User: Which surface does this antibody Fv cover on its target, a DUF503 domain-containing protein from a Gammaproteobacteria bacterium?

Target: MNTEELDQRREGARLIMDRCRRLARKFDVALKSVEWKENLEDEHSVFTLVVNIESDSAEIQLAESELRAYCAGKTTQGTDAKLESALNKRY

Starting design: VH: EVQLLESGGGLVQPGGSLRLSCAASGLTFSSYEMTWVRQAPGKGLEWVSGIEPLGIRIYYADSVKGRFTISRDNSKNTLYLQMNSLRAEDTAVYYCAKEDSLSGSFDYWGQGTLVTVSS VL: DIQMTQSPSSLSASVGDRVTITCRSSQGIRKTLAWYQQKPEKAPQSLIYAASNLQSGVPSRFSGSGSGTDFTLTISNLQPEDFATYYCQQTKDDTSTFGGGTKVEIK

Structure prediction before any mutation:
Amino acid sequence: MNTEELDQRREGARLIMDRCRRLARKFDVALKSVEWKENLEDEHSVFTLVVNIESDSAEIQLAESELRAYCAGKTTQGTDAKLESALNKRY
Amino acid sequence: EVQLLESGGGLVQPGGSLRLSCAASGLTFSSYEMTWVRQAPGKGLEWVSGIEPLGIRIYYADSVKGRFTISRDNSKNTLYLQMNSLRAEDTAVYYCAKEDSLSGSFDYWGQGTLVTVSS
Amino acid sequence: DIQMTQSPSSLSASVGDRVTITCRSSQGIRKTLAWYQQKPEKAPQSLIYAASNLQSGVPSRFSGSGSGTDFTLTISNLQPEDFATYYCQQTKDDTSTFGGGTKVEIK
């Protein structure tokens, strides 16, 4: 994997976490933490975002290419929808 | 330490244009949302515009939408505000501020630069 | 937009006093509220984030409380350096808004 693609993955991952935090504020969700299950430097086709809300948690699986696309503003609607679904209670 | 330094303020006629800059140091600029807040003489604070780290998501107050353009150059650690079609009510001190990603509050502010729109 | 209403618009107090400033939002914002202090001819400085958390370096005589729509900033044992204007800010929406400010003056 070249350096540019890895940089895009890291930046996309960070932006997705920040977006999750911003959406939590917008939807009045008491977010405790958001973190990646895998090491972002490792070779995975899918990465798992763990979203911890008070006494509950959700896991979101995102394609590696989705992380890279996010920092370019591509496919962000689909990624944001996954974040919103995870922040809603499952009732 | 974190420092934000605005520049580009001055006297301009109604309908004119002005470009503000905010030079940032002491932080990883590309990691943070940046914001412009203004304060008219003797008045309170008014949020003007915000821009996310890569400049993809941009937000404006209704009072400036269509006239002002926020932008950033992460390679120069610089935030910009292009102000067009200026009006007397745009007269204010303009501050740049850094947003904290967890709380959404503005934890660092510049000193401000004065824009005066007058005939 | 979420409207933020501060009261009072000004108050007079003496050193050592306990002062209370209130902020009300037009809709529920849970705890997405910040407080700022601004001294004359200076930029605002962050005091409190997420309604009740003190920013680093802020003296413990400042405290924030509230959730939902009603929020309070309290200054206990008012000091000479606390005479300033205070602003609340909702941090819920993509477009933020500030309260009108409260000027705390020396009596």

Model: It covers a mostly helical face rich in positive charge, including Arg14, Arg19, Arg22, Arg25 and Lys26, along with the loop around Asp28 and a patch from Cys71 to Asp80. All structures and outcomes here are computed, not measured. Numbering is sequential along each chain. Binder residues are marked VH or VL, and the rest belong to the target.

User: Is binding preserved when VH Tyr59 is changed to Leu?

Model: No, predicted binding is greatly reduced. The tyrosine, in CDR-H2, rests against target Arg22, and with leucine the complex cannot be modelled with confidence. A flat ring may suit the arginine better than a branched side chain. The starting sequence remains the working design.

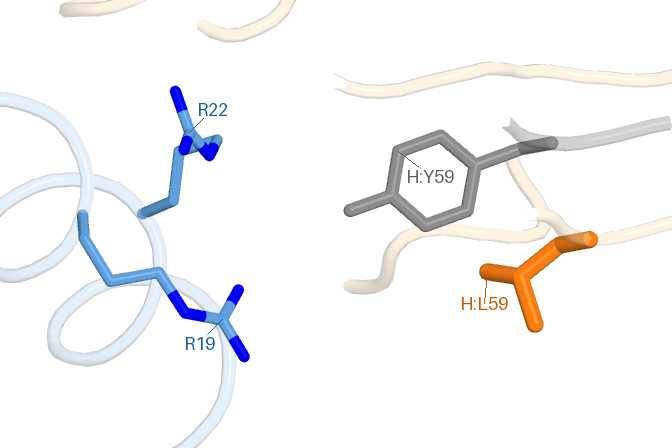
VH Tyr59 to Leu, with the old side chain gray, the new one orange, and target Arg19 and Arg22 blue. The close-ups each come from a single predicted structure, whose polar contacts are dashed; the text counts only contacts that most of the models share.

User: If you try VL Asp94 to Ile, what outcome do you anticipate?

Model: A large decline in predicted binding. This CDR-L3 aspartate forms salt bridges with target Arg22 and Lys26, and isoleucine has no charge to offer either. That probably explains the drop, though the variant has no reliable placement to inspect. Aspartate stays.

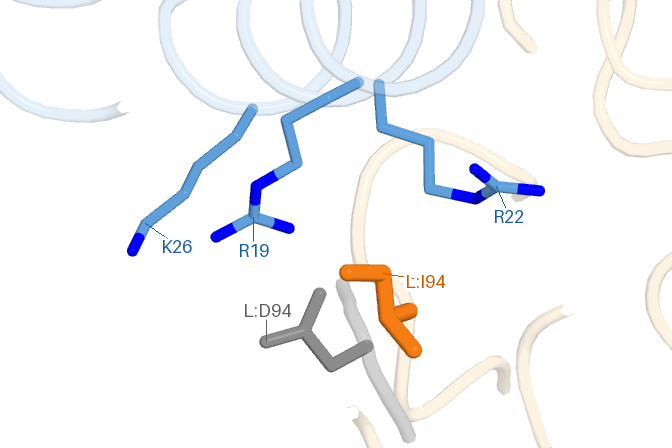
VL Asp94 to Ile, with target Arg19, Arg22 and Lys26.

User: Is VL Gly28 to Asp enhancing, neutral or detrimental for affinity?

Model: Detrimental, by prediction, so the swap is dropped. The CDR-L1 glycine only grazes target Asp28, and the variant's binding geometry is uncertain. The two aspartates might repel, or the loop might need glycine's flexibility, but so faint a contact cannot settle it.

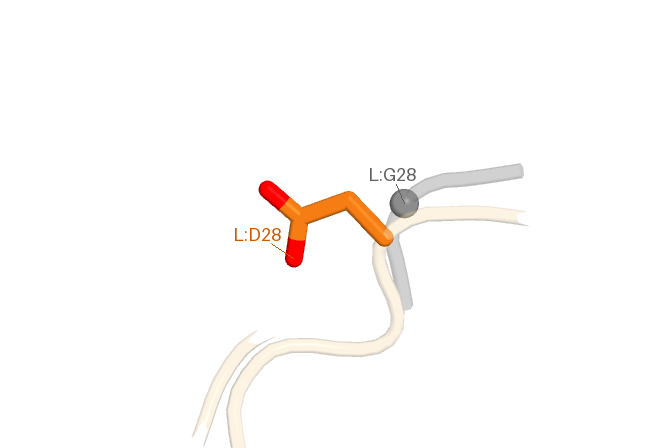
VL Gly28 to Asp, with no target residue near enough to draw.

User: Would you expect VH Ile56 to Asn to help the binder engage?

Model: Yes, it is predicted to help. The CDR-H2 isoleucine lies against target Gly73, whereas asparagine just brushes Thr76. A polar side chain may be more comfortable at this edge of the site, although the contacts alone don't explain the gain. The swap enters the working design.

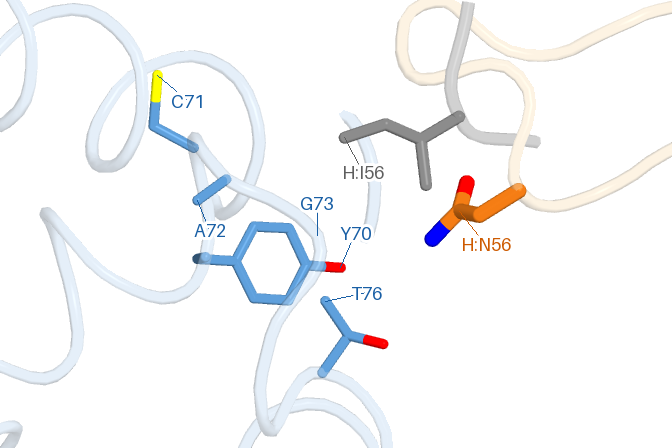
VH Ile56 to Asn, with target Tyr70, Cys71, Ala72, Gly73 and Thr76.

User: Does VH Arg57 to Trp favour or disfavour binding?

Model: It strongly disfavours modelled binding. This CDR-H2 arginine lies along target Arg19, despite their like charges, and forms a salt bridge with Asp80. Tryptophan yields no trustworthy complex, perhaps because it removes that bridge while adding bulk. Arginine is retained.

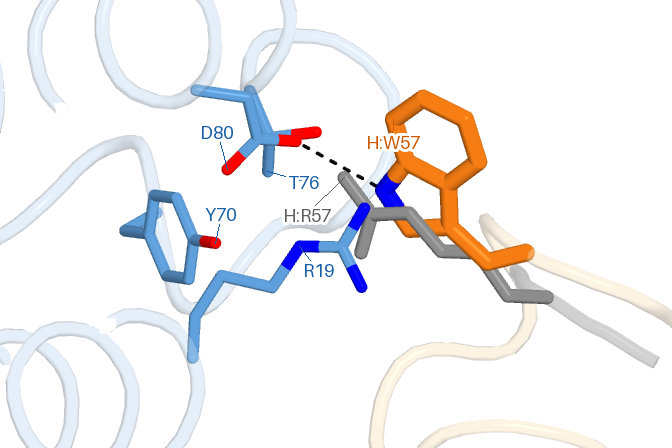
VH Arg57 to Trp, with target Arg19, Tyr70, Thr76 and Asp80.

User: Does binding hold up with VH Ser30 to Thr?

Model: Yes, predicted binding is essentially preserved. Either residue at this CDR-H1 position only skims target Glu11 and Arg14, so the extra methyl group seems to have little to act on. The working design keeps serine.

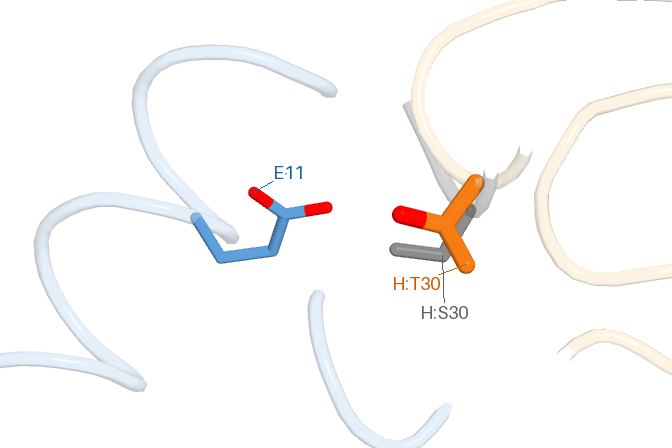
VH Ser30 to Thr, with target Glu11.

User: What do you anticipate from VH Tyr59 to Asp and VH Ser101 to Pro in one step?

Model: A steep decline in computed binding, and neither swap is kept. Beforehand, the tyrosine contacts target Arg22, while the CDR-H3 serine hydrogen-bonds to Asp18 and makes a backbone hydrogen bond with Arg25. Afterwards, no dependable arrangement emerges. Losing the ring, losing the serine hydroxyl or stiffening the loop could each contribute.

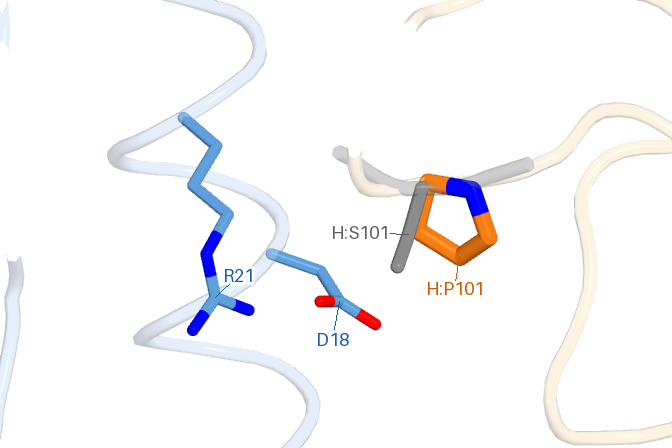
VH Ser101 to Pro, with target Asp18 and Arg21.

User: How would you classify the effect of VL Thr91 to Ile on affinity?

Model: Detrimental in the prediction. The CDR-L3 threonine has a backbone hydrogen bond with target Arg25, which isoleucine hardly reaches. VH Ser101 and VH Leu102 also lose their backbone hydrogen bonds with Arg25, and VH Ser101 no longer nestles against Asp18. The larger side chain apparently disturbs how both chains hold Arg25, so threonine stays.

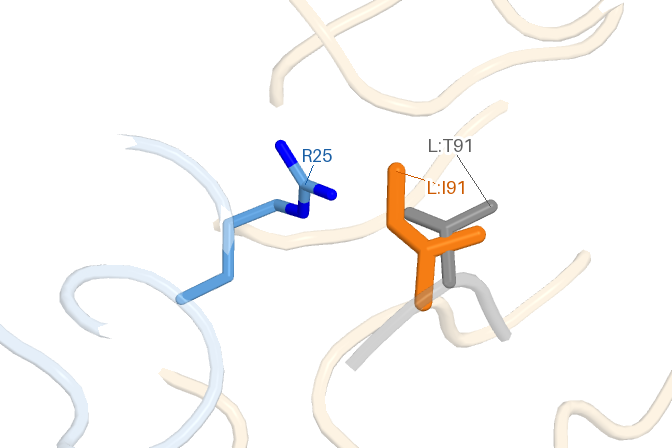
VL Thr91 to Ile, with target Arg25.

User: Would VH Tyr59 to Ser together with VL Thr91 to Ile help engagement?

Model: No, the pair is expected to hinder it severely. The original residues contact target Arg22 and Arg25 respectively, and the variant cannot be placed reliably. The isoleucine is already unfavourable alone, and removing the ring plausibly adds to the damage. Both are discarded.

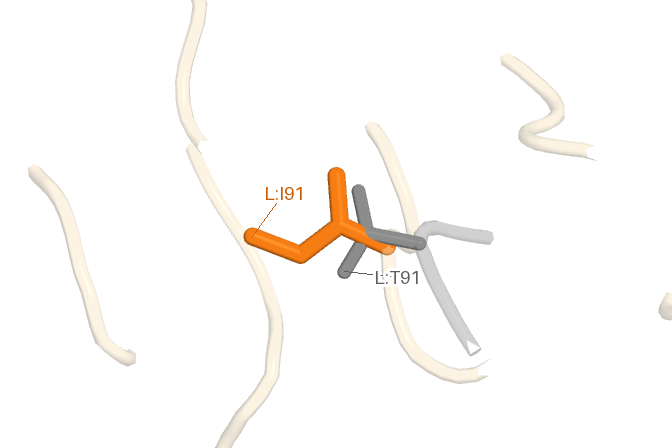
VL Thr91 to Ile, with no target residue within drawing range.

User: Comment on whether VH Glu52 to Trp plus VL Asp94 to Trp favours binding.

Model: The combination heavily disfavours predicted binding. The CDR-H2 glutamate forms salt bridges with target Arg19 and Arg22, and the aspartate with Arg22 and Lys26. With two bulky, neutral rings there is no convincing model of the complex. Lost charge pairing is a likely cause, though this step cannot divide the blame. Both acids stay.

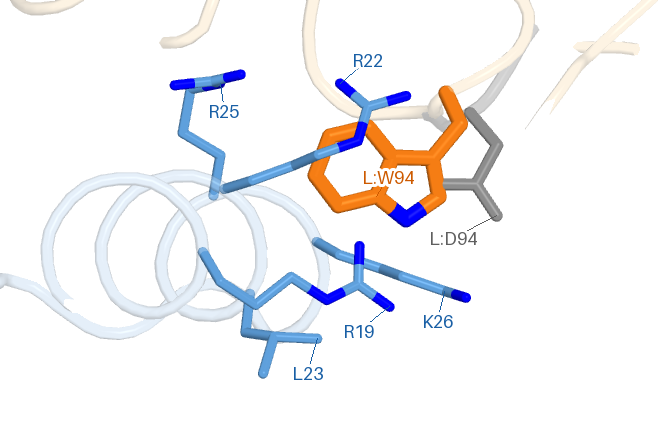
VL Asp94 to Trp, with the variant laid onto the earlier design's pose beside target Arg19, Arg22, Leu23, Arg25 and Lys26.

User: Is binding preserved in the VL Thr32 to Asn variant?

Model: Preserved and greatly improved, according to the prediction. Both residues sit against target Arg25 from CDR-L1, while elsewhere VH Arg57 gains a hydrogen bond to Thr76. The amide may let the Fv settle a little differently, but the contacts hardly account for so large a gain. The working design takes this swap.

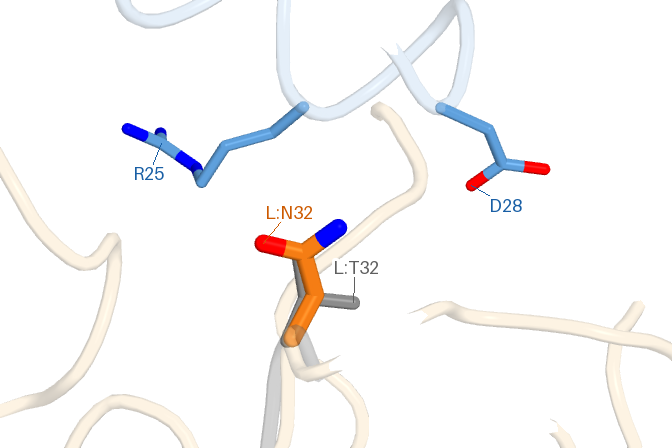
VL Thr32 to Asn, with target Arg25 and Asp28.

User: What outcome would you anticipate for VH Ser103 to Thr?

Model: Essentially no change in expected binding. Both small hydroxyl residues make only glancing contact with target Arg25 from CDR-H3. The hydrogen bond between VH Arg57 and Thr76 disappears, which suggests that it matters little by itself. The swap is not carried forward.

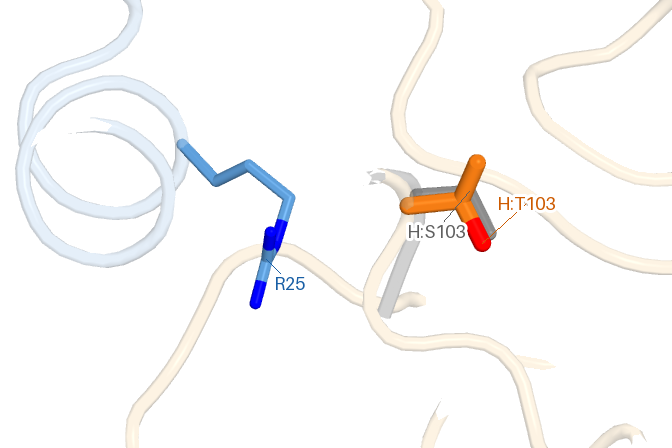
VH Ser103 to Thr, with target Arg25.

User: Classify VH Ser31 to Pro with VH Leu102 to His: enhancing, neutral or detrimental?

Model: Neutral, as modelled. In CDR-H1, proline trades serine's hydrogen bonds with target Arg14 for simple packing. In CDR-H3, histidine keeps the backbone hydrogen bond with Arg25 and adds contact with Arg21. VH Arg57 again loses its bond to Thr76. Gains and losses may cancel, and the working design is unchanged.

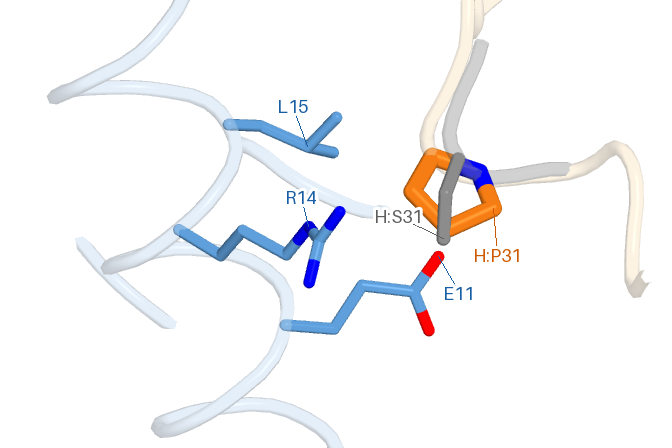
VH Ser31 to Pro, with target Glu11, Arg14 and Leu15.

User: Would you expect VH Glu33 to Ser with VH Leu102 to Glu to help?

Model: Yes, the predictions say it should help. Serine in CDR-H1 gives up a salt bridge and scarcely meets target Arg22, but VH Glu99 regains the bridge to Arg22 that it has in the starting design. The new VH Glu102 keeps the backbone bond with Arg25 and leans on Arg21. Meanwhile, VH Leu54 loses its packing against Cys71, as does VH Tyr59 against Arg22. Moving an acid toward Arg21 may spread negative charge more usefully, although neither swap is tested alone. Both join the working design.

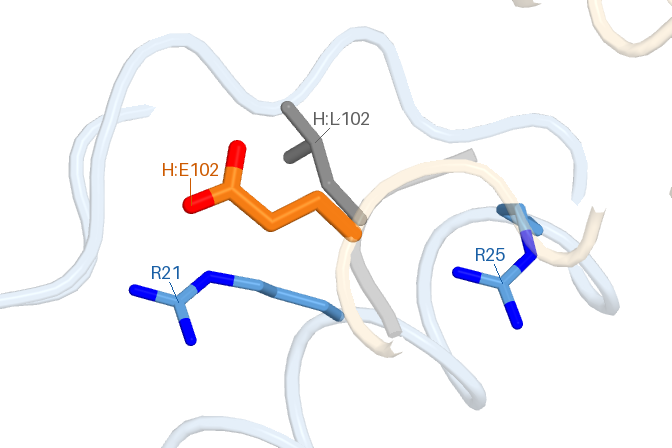
VH Leu102 to Glu, with target Arg21 and Arg25.

User: Does VL Asp94 to Trp on its own favour or disfavour binding?

Model: It sharply disfavours computed binding. Tryptophan spreads across target Arg19, Arg22, Leu23 and Lys26, but the aspartate's salt bridges to Arg22 and Lys26 are gone. A new bridge from VL Asp93 to Lys26 does not make up for the change. Since isoleucine also fares badly here, charge appears to count for more than contact area. Aspartate stays.

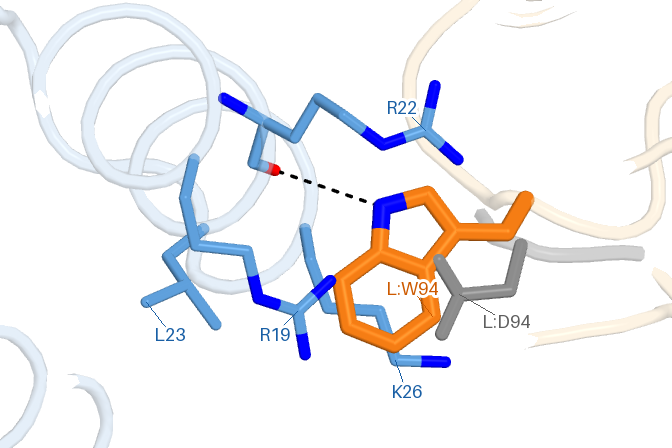
VL Asp94 to Trp, with target Arg19, Arg22, Leu23 and Lys26.

User: Is binding preserved with VH Glu52 to Ile?

Model: No, it is predicted to fall a long way. Glutamate pairs with target Arg19 and Arg22, whereas isoleucine retains only a faint touch on Arg22. Packing is also lost between VH Ser101 and Asp18, and between VL Arg30 and Val29. The acid seems to anchor the wider interface, so the swap is rejected.

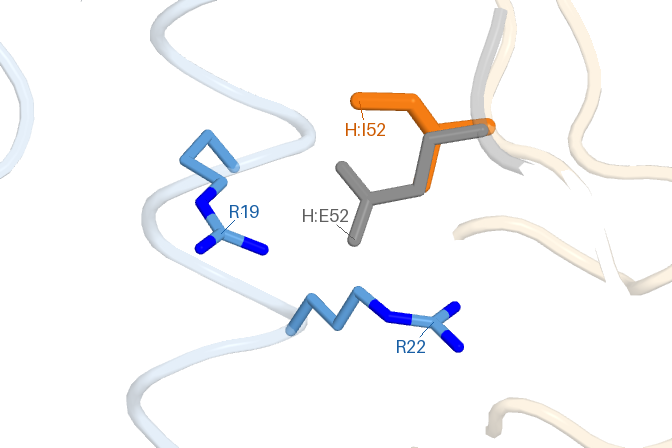
VH Glu52 to Ile, with target Arg19 and Arg22.

User: Which design comes out best overall?

Model: The one carrying VH Glu33 to Ser, VH Ile56 to Asn, VH Leu102 to Glu and VL Thr32 to Asn. Its predicted binding is far better than the starting design's, and its interface is modelled with confidence.

Final design: VH: EVQLLESGGGLVQPGGSLRLSCAASGLTFSSYSMTWVRQAPGKGLEWVSGIEPLGNRIYYADSVKGRFTISRDNSKNTLYLQMNSLRAEDTAVYYCAKEDSESGSFDYWGQGTLVTVSS VL: DIQMTQSPSSLSASVGDRVTITCRSSQGIRKNLAWYQQKPEKAPQSLIYAASNLQSGVPSRFSGSGSGTDFTLTISNLQPEDFATYYCQQTKDDTSTFGGGTKVEIK

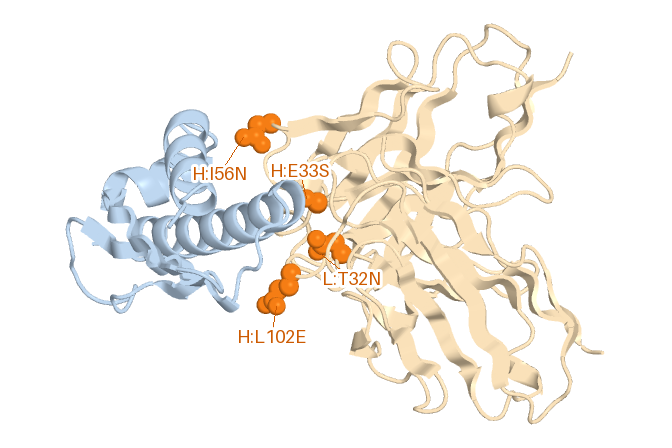
The whole final complex, with the target pale blue, the binder pale orange, and side chains that differ from the start as orange spheres.

User: What does this target want from a binder?

Model: The predictions favour well-placed acids facing its basic helix: VH Glu52 against Arg19 and Arg22, VL Asp94 against Arg22 and Lys26, and, judging from contacts alone, VH Glu99 against Arg22 and Arg25. Not every acid is needed, since serine can replace VH Glu33 when VH Glu102 comes with it.

Around that core, they favour VH Arg57 opposite Asp80, the compact polar VL Thr91 and VL Asn32 beside Arg25, and the polar VH Asn56 at the edge. VH Tyr59 is worth keeping, because every variant lacking it fares far worse, even though its packing against Arg22 is absent from the final model. VH Ser30 and VH Ser103 tolerate threonine without benefit.

The predictions argue against aspartate in place of VL Gly28, isoleucine in place of VL Thr91 and, above all, hydrophobic replacements for the salt-bridging VH Glu52, VH Arg57 and VL Asp94.